The binder covers a mostly helical surface on a PadR family transcriptional regulator from Cyanophyceae. Aromatic and small aliphatic side chains make up much of this surface, with charged residues alongside them. The starting design is a 68-residue minibinder that lays two helices across it.

Target sequence: MALSHAILAAINDCPCSGYDLAKRFDGSVGFFWNATHQQIYRELTKLEEQSQLDARLVQQEHRPDKKIYTLTSKGEETLRSWIE

Starting binder sequence: SEKERLKNKAKERVEEILEVQGGKILAKIKSKGELEEFKKKAKEFYAEMVGLLNRFIEKKIAREEANQ

Backbone model:
């Protein structure tokens, strides 16, 4: 479950889109998980389905709608429980 | 304090990840260049993950303690 915890921690620190998160993970975090952008998007979908993340659609005029993720209280408890 | 205890636990979790996942990567390294990249990435990974977890702990746990 370590990739999911890294995602929760990153979203808690800075709510963002899946694209922004994937770019953030191109560095050291993604290196250690050997995580593709596809795997990150799949994990975001899973966490949203589990109610650990919430997502809001932001309409854009000349681009597809932008999905912004934030941590729910359930997501916060998952992260805290993993630390403990 | 409870906050310091949780920060120590967070470091342990990051070290556990680094050991397990880093061990898999390290086993595949065949050159000095790859080893130097691994060392750099490991240091960056540790600093970033501990920072993220410490900020989480500071905001959520300290707020709870302040409400007592």
């Amino acid at each position: 479950m370590a990739l999911s915890h890294a995602i929760l921690a990153a979203i808690n620190d800075c709510p963002c889109s899946g694209y922004d998160l994937a770019k953030r993970f191109d560095g050291s975090v993604g290196f250690f998980w050997n995580a593709t952008h596809q795997q990150i998007y799949r994990e975001l979908t899973k966490l949203e389905e589990q109610s650990q993340l919430d997502a809001r659609l932001v309409q854009q005029e000349h681009r597809p709608d932008k999905k912004i993720y934030t941590l729910t209280s359930k997501g916060e408890e998952t992260l805290r429980s993993w630390i403990e | 304090s409870e906050k310091e205890r949780l920060k120590n636990k967070a470091k342990e979790r990051v070290e556990e990840i680094l050991e397990v996942q880093g061990g898999k990567i390290l086993a595949k390294i065949k050159s000095k260049g790859e080893l130097e990249e691994f060392k750099k990435k490991a240091k960056e990974f540790y600093a970033e993950m501990v920072g993220l977890l410490n900020r989480f702990i500071e905001k959520k746990i300290a707020r709870e303690e302040a409400n007592q």

Every structure and outcome here is computed, and none has been confirmed by experiment.

## Round 1: F45W

Phe45, on the binder's second helix, rests against target Ser28, Val29 and Phe32. Where does F45W stand relative to the starting design?

Prediction: Level with it. Tryptophan reaches target Phe31 and Trp33 and hydrogen bonds to the Val29 backbone, but leaves Ser28. The gains and losses may cancel, and Phe45 stays.

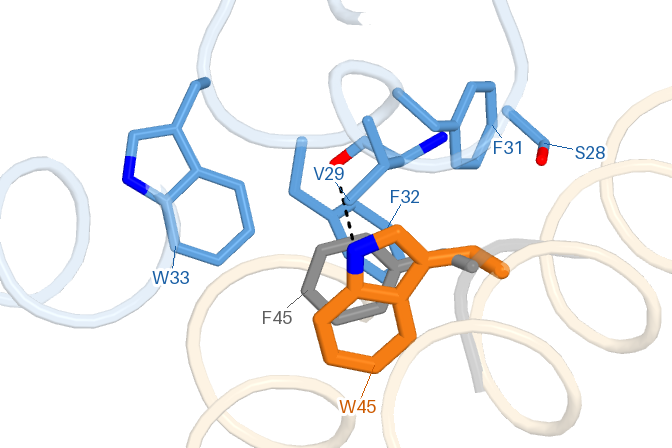
F45W beside target Ser28, Val29, Phe31, Phe32 and Trp33, with the old side chain gray, the new one orange and target residues blue. Dashes in these pictures mark polar contacts in a single prediction; the description keeps to bonds found in a majority of the models.

## Round 2: K60H

Lys60, late in the binder's second helix, forms a salt bridge with target Glu76. Does K60H help, hurt or make no difference?

Prediction: No difference. Histidine touches and hydrogen bonds to target Arg80 instead, apparently trading one polar interaction for another of similar worth. Lys60 stays.

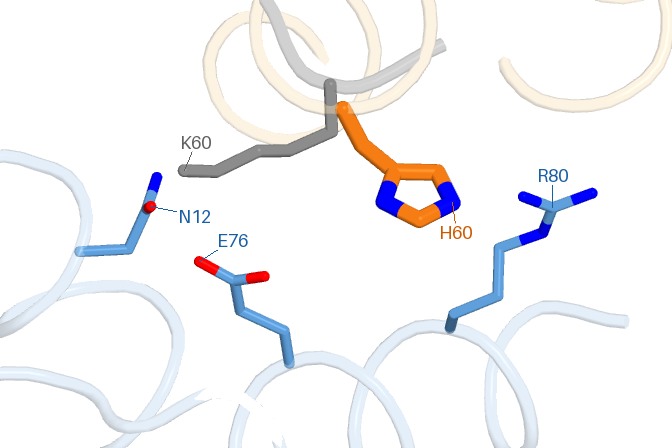
K60H with target Asn12, Glu76 and Arg80.

## Round 3: Q21E

Gln21, on the binder's first helix, only grazes target Phe32. Does Q21E give a stronger binder, a weaker binder or no change?

Prediction: No change. Glutamate makes the same faint contact, so its charge probably has little to act on. It is not carried forward.

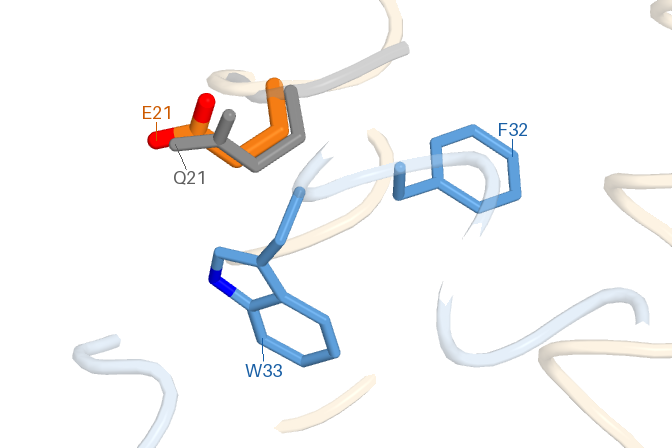
Q21E near target Phe32 and Trp33.

## Round 4: R13F/I61D

Arg13, on the binder's first helix, lies against target Trp82 and Ile83 and hydrogen bonds to their backbone and that of Glu84. Binder Ile61, on the second helix, brushes target Arg80. Does R13F/I61D improve the fit?

Prediction: No, binding is expected to be far worse. Phenylalanine keeps the packing but cannot supply the hydrogen bonds, Asp61 finds no steady partner, and binder Arg5 loses its salt bridge to target Glu84. Either substitution could contribute, and both are dropped.

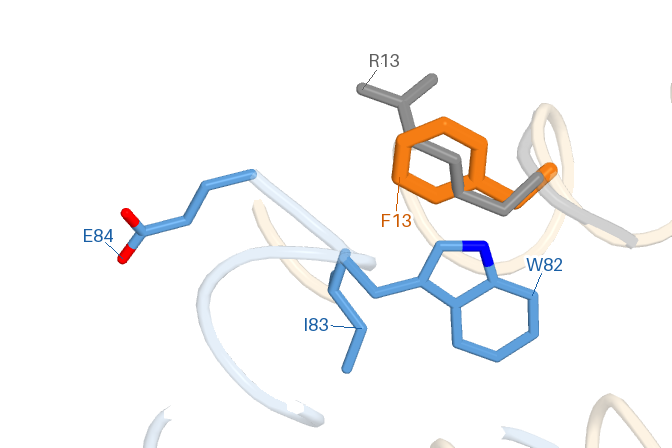
R13F with target Trp82, Ile83 and Glu84.

## Round 5: R13A

Here binder Arg13, with its bonds to the backbone of target Trp82, Ile83 and Glu84, changes alone. Where does R13A stand against the best design so far?

Prediction: Behind it. Alanine touches only target Trp82, and the binder's Arg5 salt bridge again disappears. Arginine likely suits this spot because the end of a target helix exposes carbonyl oxygens that need hydrogen bond donors. Arg13 stays.

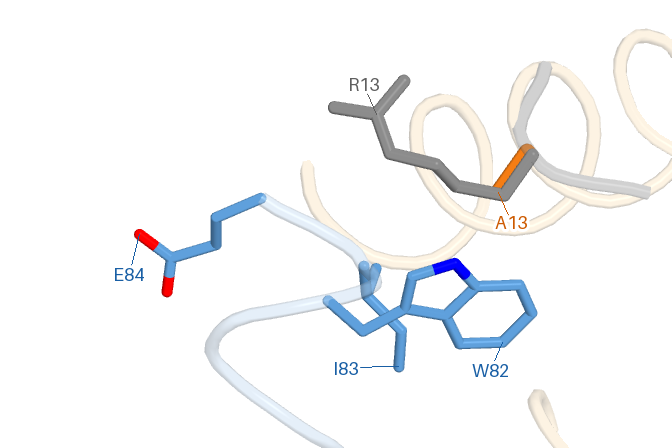
R13A beside target Trp82, Ile83 and Glu84.

## Round 6: Q21R/F45L

Binder Gln21 scarcely reaches target Phe32, while binder Phe45 covers target Ser28, Val29 and Phe32. Is Q21R/F45L helpful, harmful or neutral?

Prediction: Helpful, and this becomes the best design so far. Arg21 lies against target Phe32 and Trp33 and hydrogen bonds to the Phe32 backbone. Leu45 keeps the old packing partners and adds Trp33, while binder Glu37 and Phe38 gain contact with target Phe31. Fuller coverage of this aromatic patch may explain the gain, though neither substitution can take the credit alone.

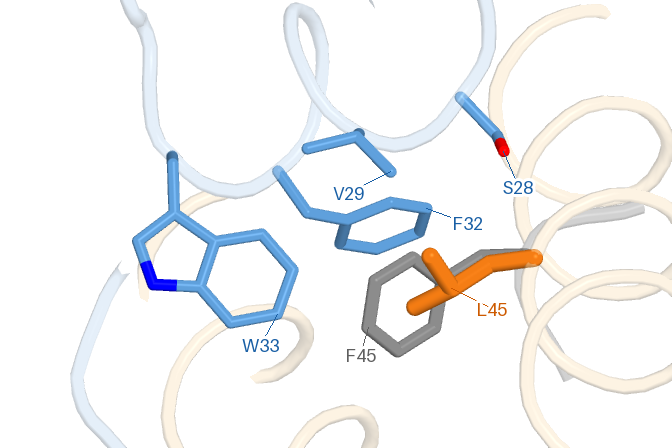
F45L with target Ser28, Val29, Phe32 and Trp33.

## Round 7: L18F

Leu18, on the binder's first helix, sits against target Phe32. Would you class the L18F variant as stronger, weaker or unchanged?

Prediction: A weaker binder. The new ring still meets Phe32, but binder Glu37, Lys41 and Leu53 lose contact with target Phe31, Phe32 and Ile83, respectively. Its bulk may nudge the second helix out of place. Leu18 stays.

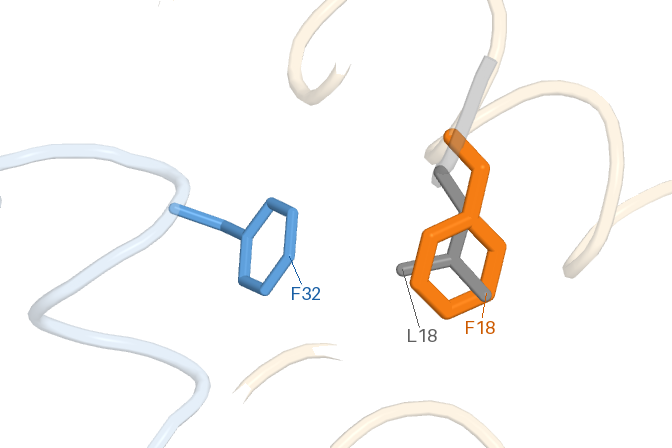
L18F next to target Phe32.

## Round 8: F56N

Phe56, on the binder's second helix, nestles among target Asn12, Glu76, Leu79, Arg80 and Ile83. Does F56N make the surfaces more complementary?

Prediction: No, modelled binding worsens. Asparagine hydrogen bonds to target Asn12 and the Ala9 backbone but gives up most of the ring's packing. The new bonds seem a poor return for a well-filled pocket, and Phe56 stays.

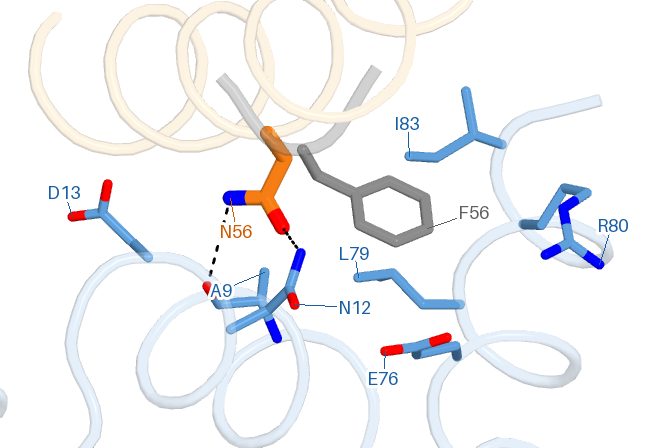
F56N among target Ala9, Asn12, Glu76, Leu79, Arg80 and Ile83.

## Round 9: G22P/M49K

Binder Gly22, in the first helix, skims target Phe32, and binder Met49, in the second, contacts target Ala6. Is G22P/M49K ahead of, behind or level with the best design so far?

Prediction: Far behind, so both are dropped. The binder cannot be placed reliably, leaving no contacts to interpret. Proline may disrupt its helix, lysine may bury a charge against a nonpolar surface, or both.

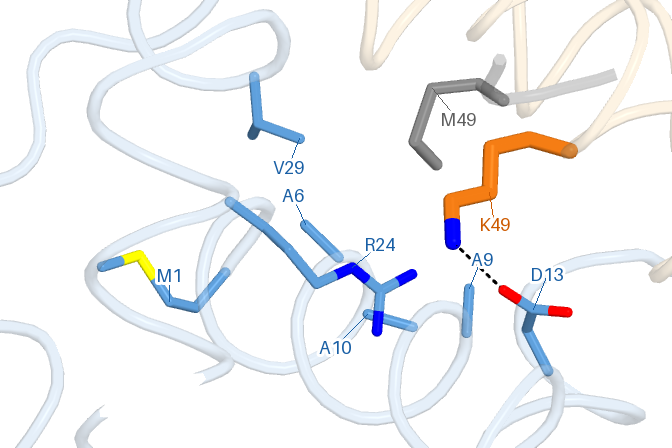
M49K with target residues including Ala6, Ala9, Ala10 and Val29.

## Round 10: L6E

Leu6, early in the binder's first helix, leans on target Glu84. Does L6E help, hurt or do neither?

Prediction: Neither. Glutamate only brushes target Ile83, the binder's Arg5 salt bridge goes, and binder Lys9 and Leu53 leave Ile83. These contacts seem dispensable, though the design keeps Leu6.

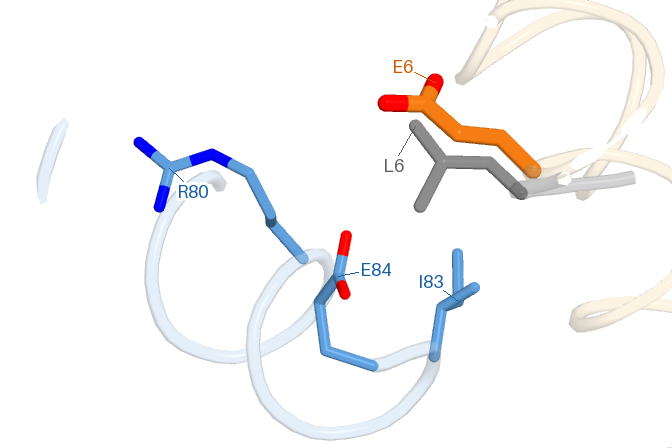
L6E near target Arg80, Ile83 and Glu84.

## Round 11: F38Y

Phe38, on the binder's second helix, meets target Phe31 and Phe32. Does F38Y strengthen binding, weaken it or leave it alone?

Prediction: No change. Tyrosine meets the same rings, and its hydroxyl appears to add nothing. Phe38 stays.

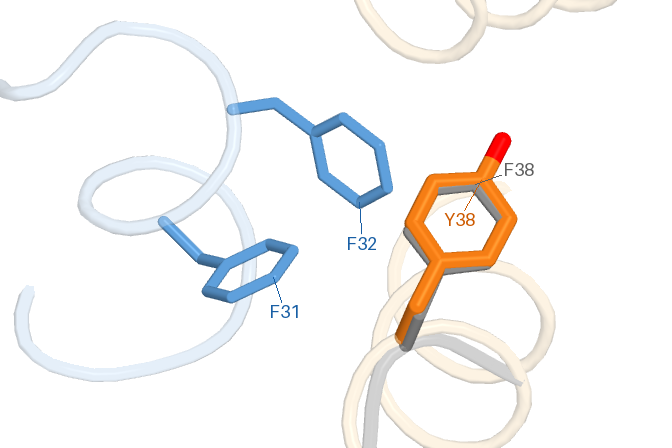
F38Y with target Phe31 and Phe32.

## Round 12: R21L

Binder Arg21 lies along target Phe32 and Trp33, with a hydrogen bond to the Phe32 backbone. Does R21L improve the match?

Prediction: No, computed binding is about the same. Leucine keeps both packing partners without the hydrogen bond, suggesting that neither that bond nor the charge is essential. Arg21 is retained.

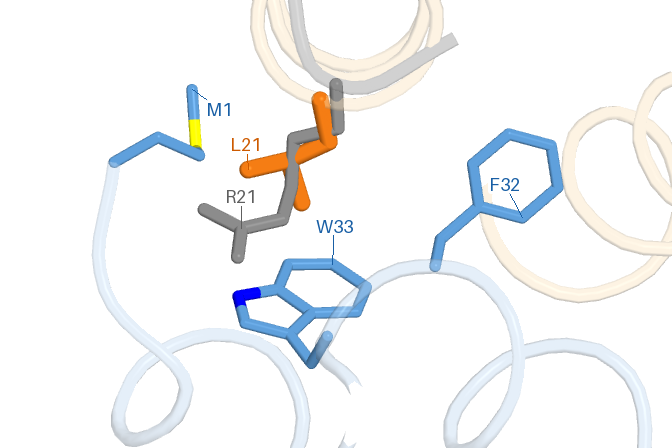
R21L beside target Met1, Phe32 and Trp33.

## Round 13: E48M/M49P

Midway along the binder's second helix, Glu48 hydrogen bonds to target Ser28 and Met49 touches target Ala6. How does E48M/M49P compare with the best design so far?

Prediction: It falls far behind and is dropped. No trustworthy arrangement of the complex emerges. Proline lacks the backbone hydrogen a helix relies on and is the likelier cause, but its effect cannot be separated from that of E48M.

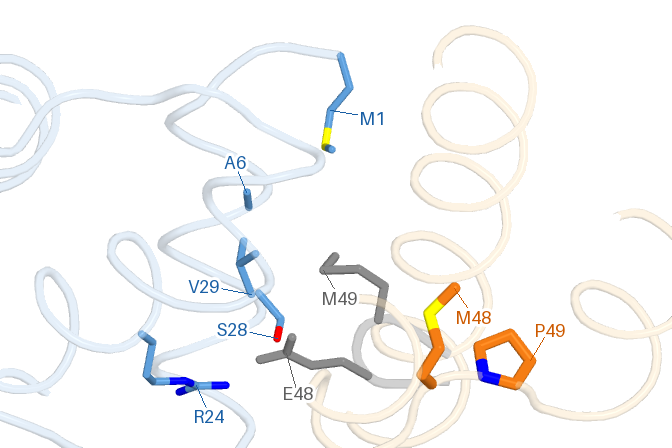
E48M/M49P with target Met1, Ala6, Arg24, Ser28 and Val29.

## Round 14: K60I

In the best design so far, binder Lys60 no longer pairs with target Glu76 and only grazes Arg80. How would you rate K60I?

Prediction: It helps, giving a new best design so far. Isoleucine settles against target Arg80, while binder Lys59 gains a hydrogen bond to target Asn12 and a salt bridge with Glu76. Histidine also touched Arg80, without benefit, in the starting design, so the gain may reflect a more nonpolar contact together with Lys59's new interactions.

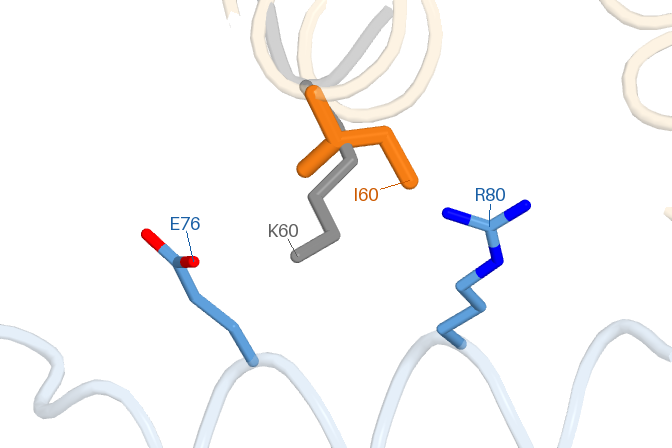
K60I with target Glu76 and Arg80.

## Round 15: M49L

Binder Met49 still rests on target Ala6. Does M49L make a stronger binder, a weaker one or neither?

Prediction: Neither. Leucine makes only light contact with target Ala6 and Trp33, so a nonpolar, helix-friendly residue may be enough here. Met49 stays.

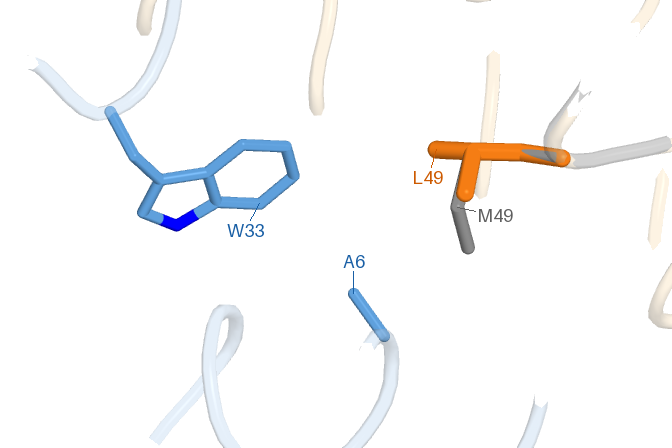
M49L near target Ala6 and Trp33.

## Round 16: I57F

Ile57, on the binder's second helix, sits against target Ile83. Does I57F improve complementarity?

Prediction: No, binding is expected to worsen. Phenylalanine keeps that contact and binder Ile60 reaches target Glu76, but binder Lys9 leaves Ile83. Binder Glu2 and Lys59 also lose their salt bridges to target Arg80 and Glu76, respectively. The ring probably crowds its neighbours, and Ile57 stays.

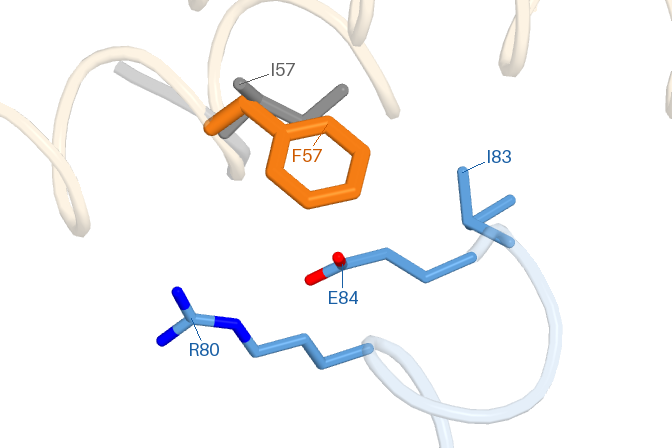
I57F beside target Arg80, Ile83 and Glu84.

## Round 17: A10G/L52E

Binder Ala10, on the first helix, hardly reaches target Ile83. Binder Leu52, on the second, covers target Ala9, Ala10 and Asp13. Where does A10G/L52E stand against the best design so far?

Prediction: Level with it, and neither substitution is kept. Gly10 remains marginal. Glu52 keeps leucine's contacts and forms a salt bridge with target Arg24, which may offset repulsion from target Asp13.

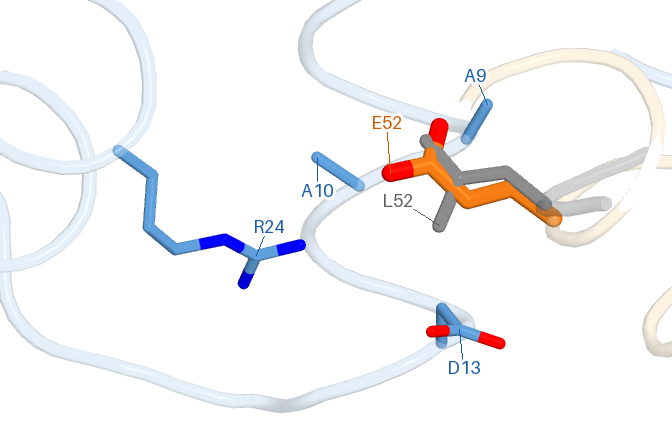
L52E with target Ala9, Ala10, Asp13 and Arg24.

## What this target wants

The best design overall carries Q21R/F45L/K60I and is predicted to bind far better than the starting design.

Final binder sequence: SEKERLKNKAKERVEEILEVRGGKILAKIKSKGELEEFKKKAKELYAEMVGLLNRFIEKIIAREEANQ

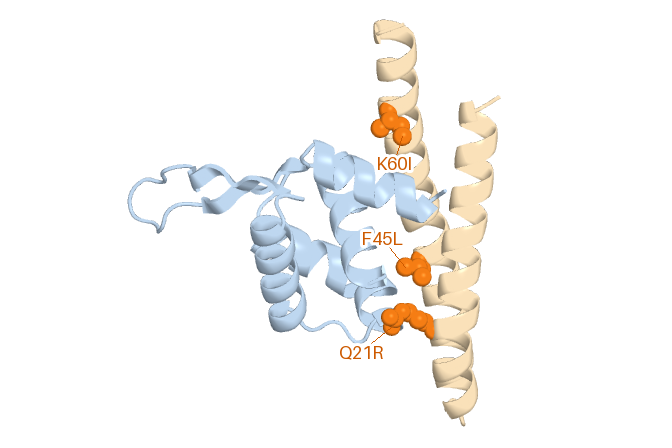
The final complex, with the target pale blue, the binder pale orange and the side chains of Q21R/F45L/K60I as orange spheres.

The predictions favor two anchors on the binder: arginine at position 13, bonding to the backbone of target Trp82, Ile83 and Glu84, and phenylalanine at 56, filling the space around target Leu79 and Ile83. Over target Phe32 and Trp33, they favor leucine at binder position 45 paired with arginine or leucine at 21. Beside target Arg80, they favor isoleucine at binder position 60, with neighbouring Lys59 reaching target Asn12 and Glu76.

Binder positions 6, 38 and 52 tolerate the alternatives tried, and 49 accepts methionine or leucine. Positions 18 and 57 do better with branched aliphatic side chains than with phenylalanine. The predictions argue against removing either anchor and, on the less certain evidence of paired substitutions, against proline within the helices or a charge at position 49.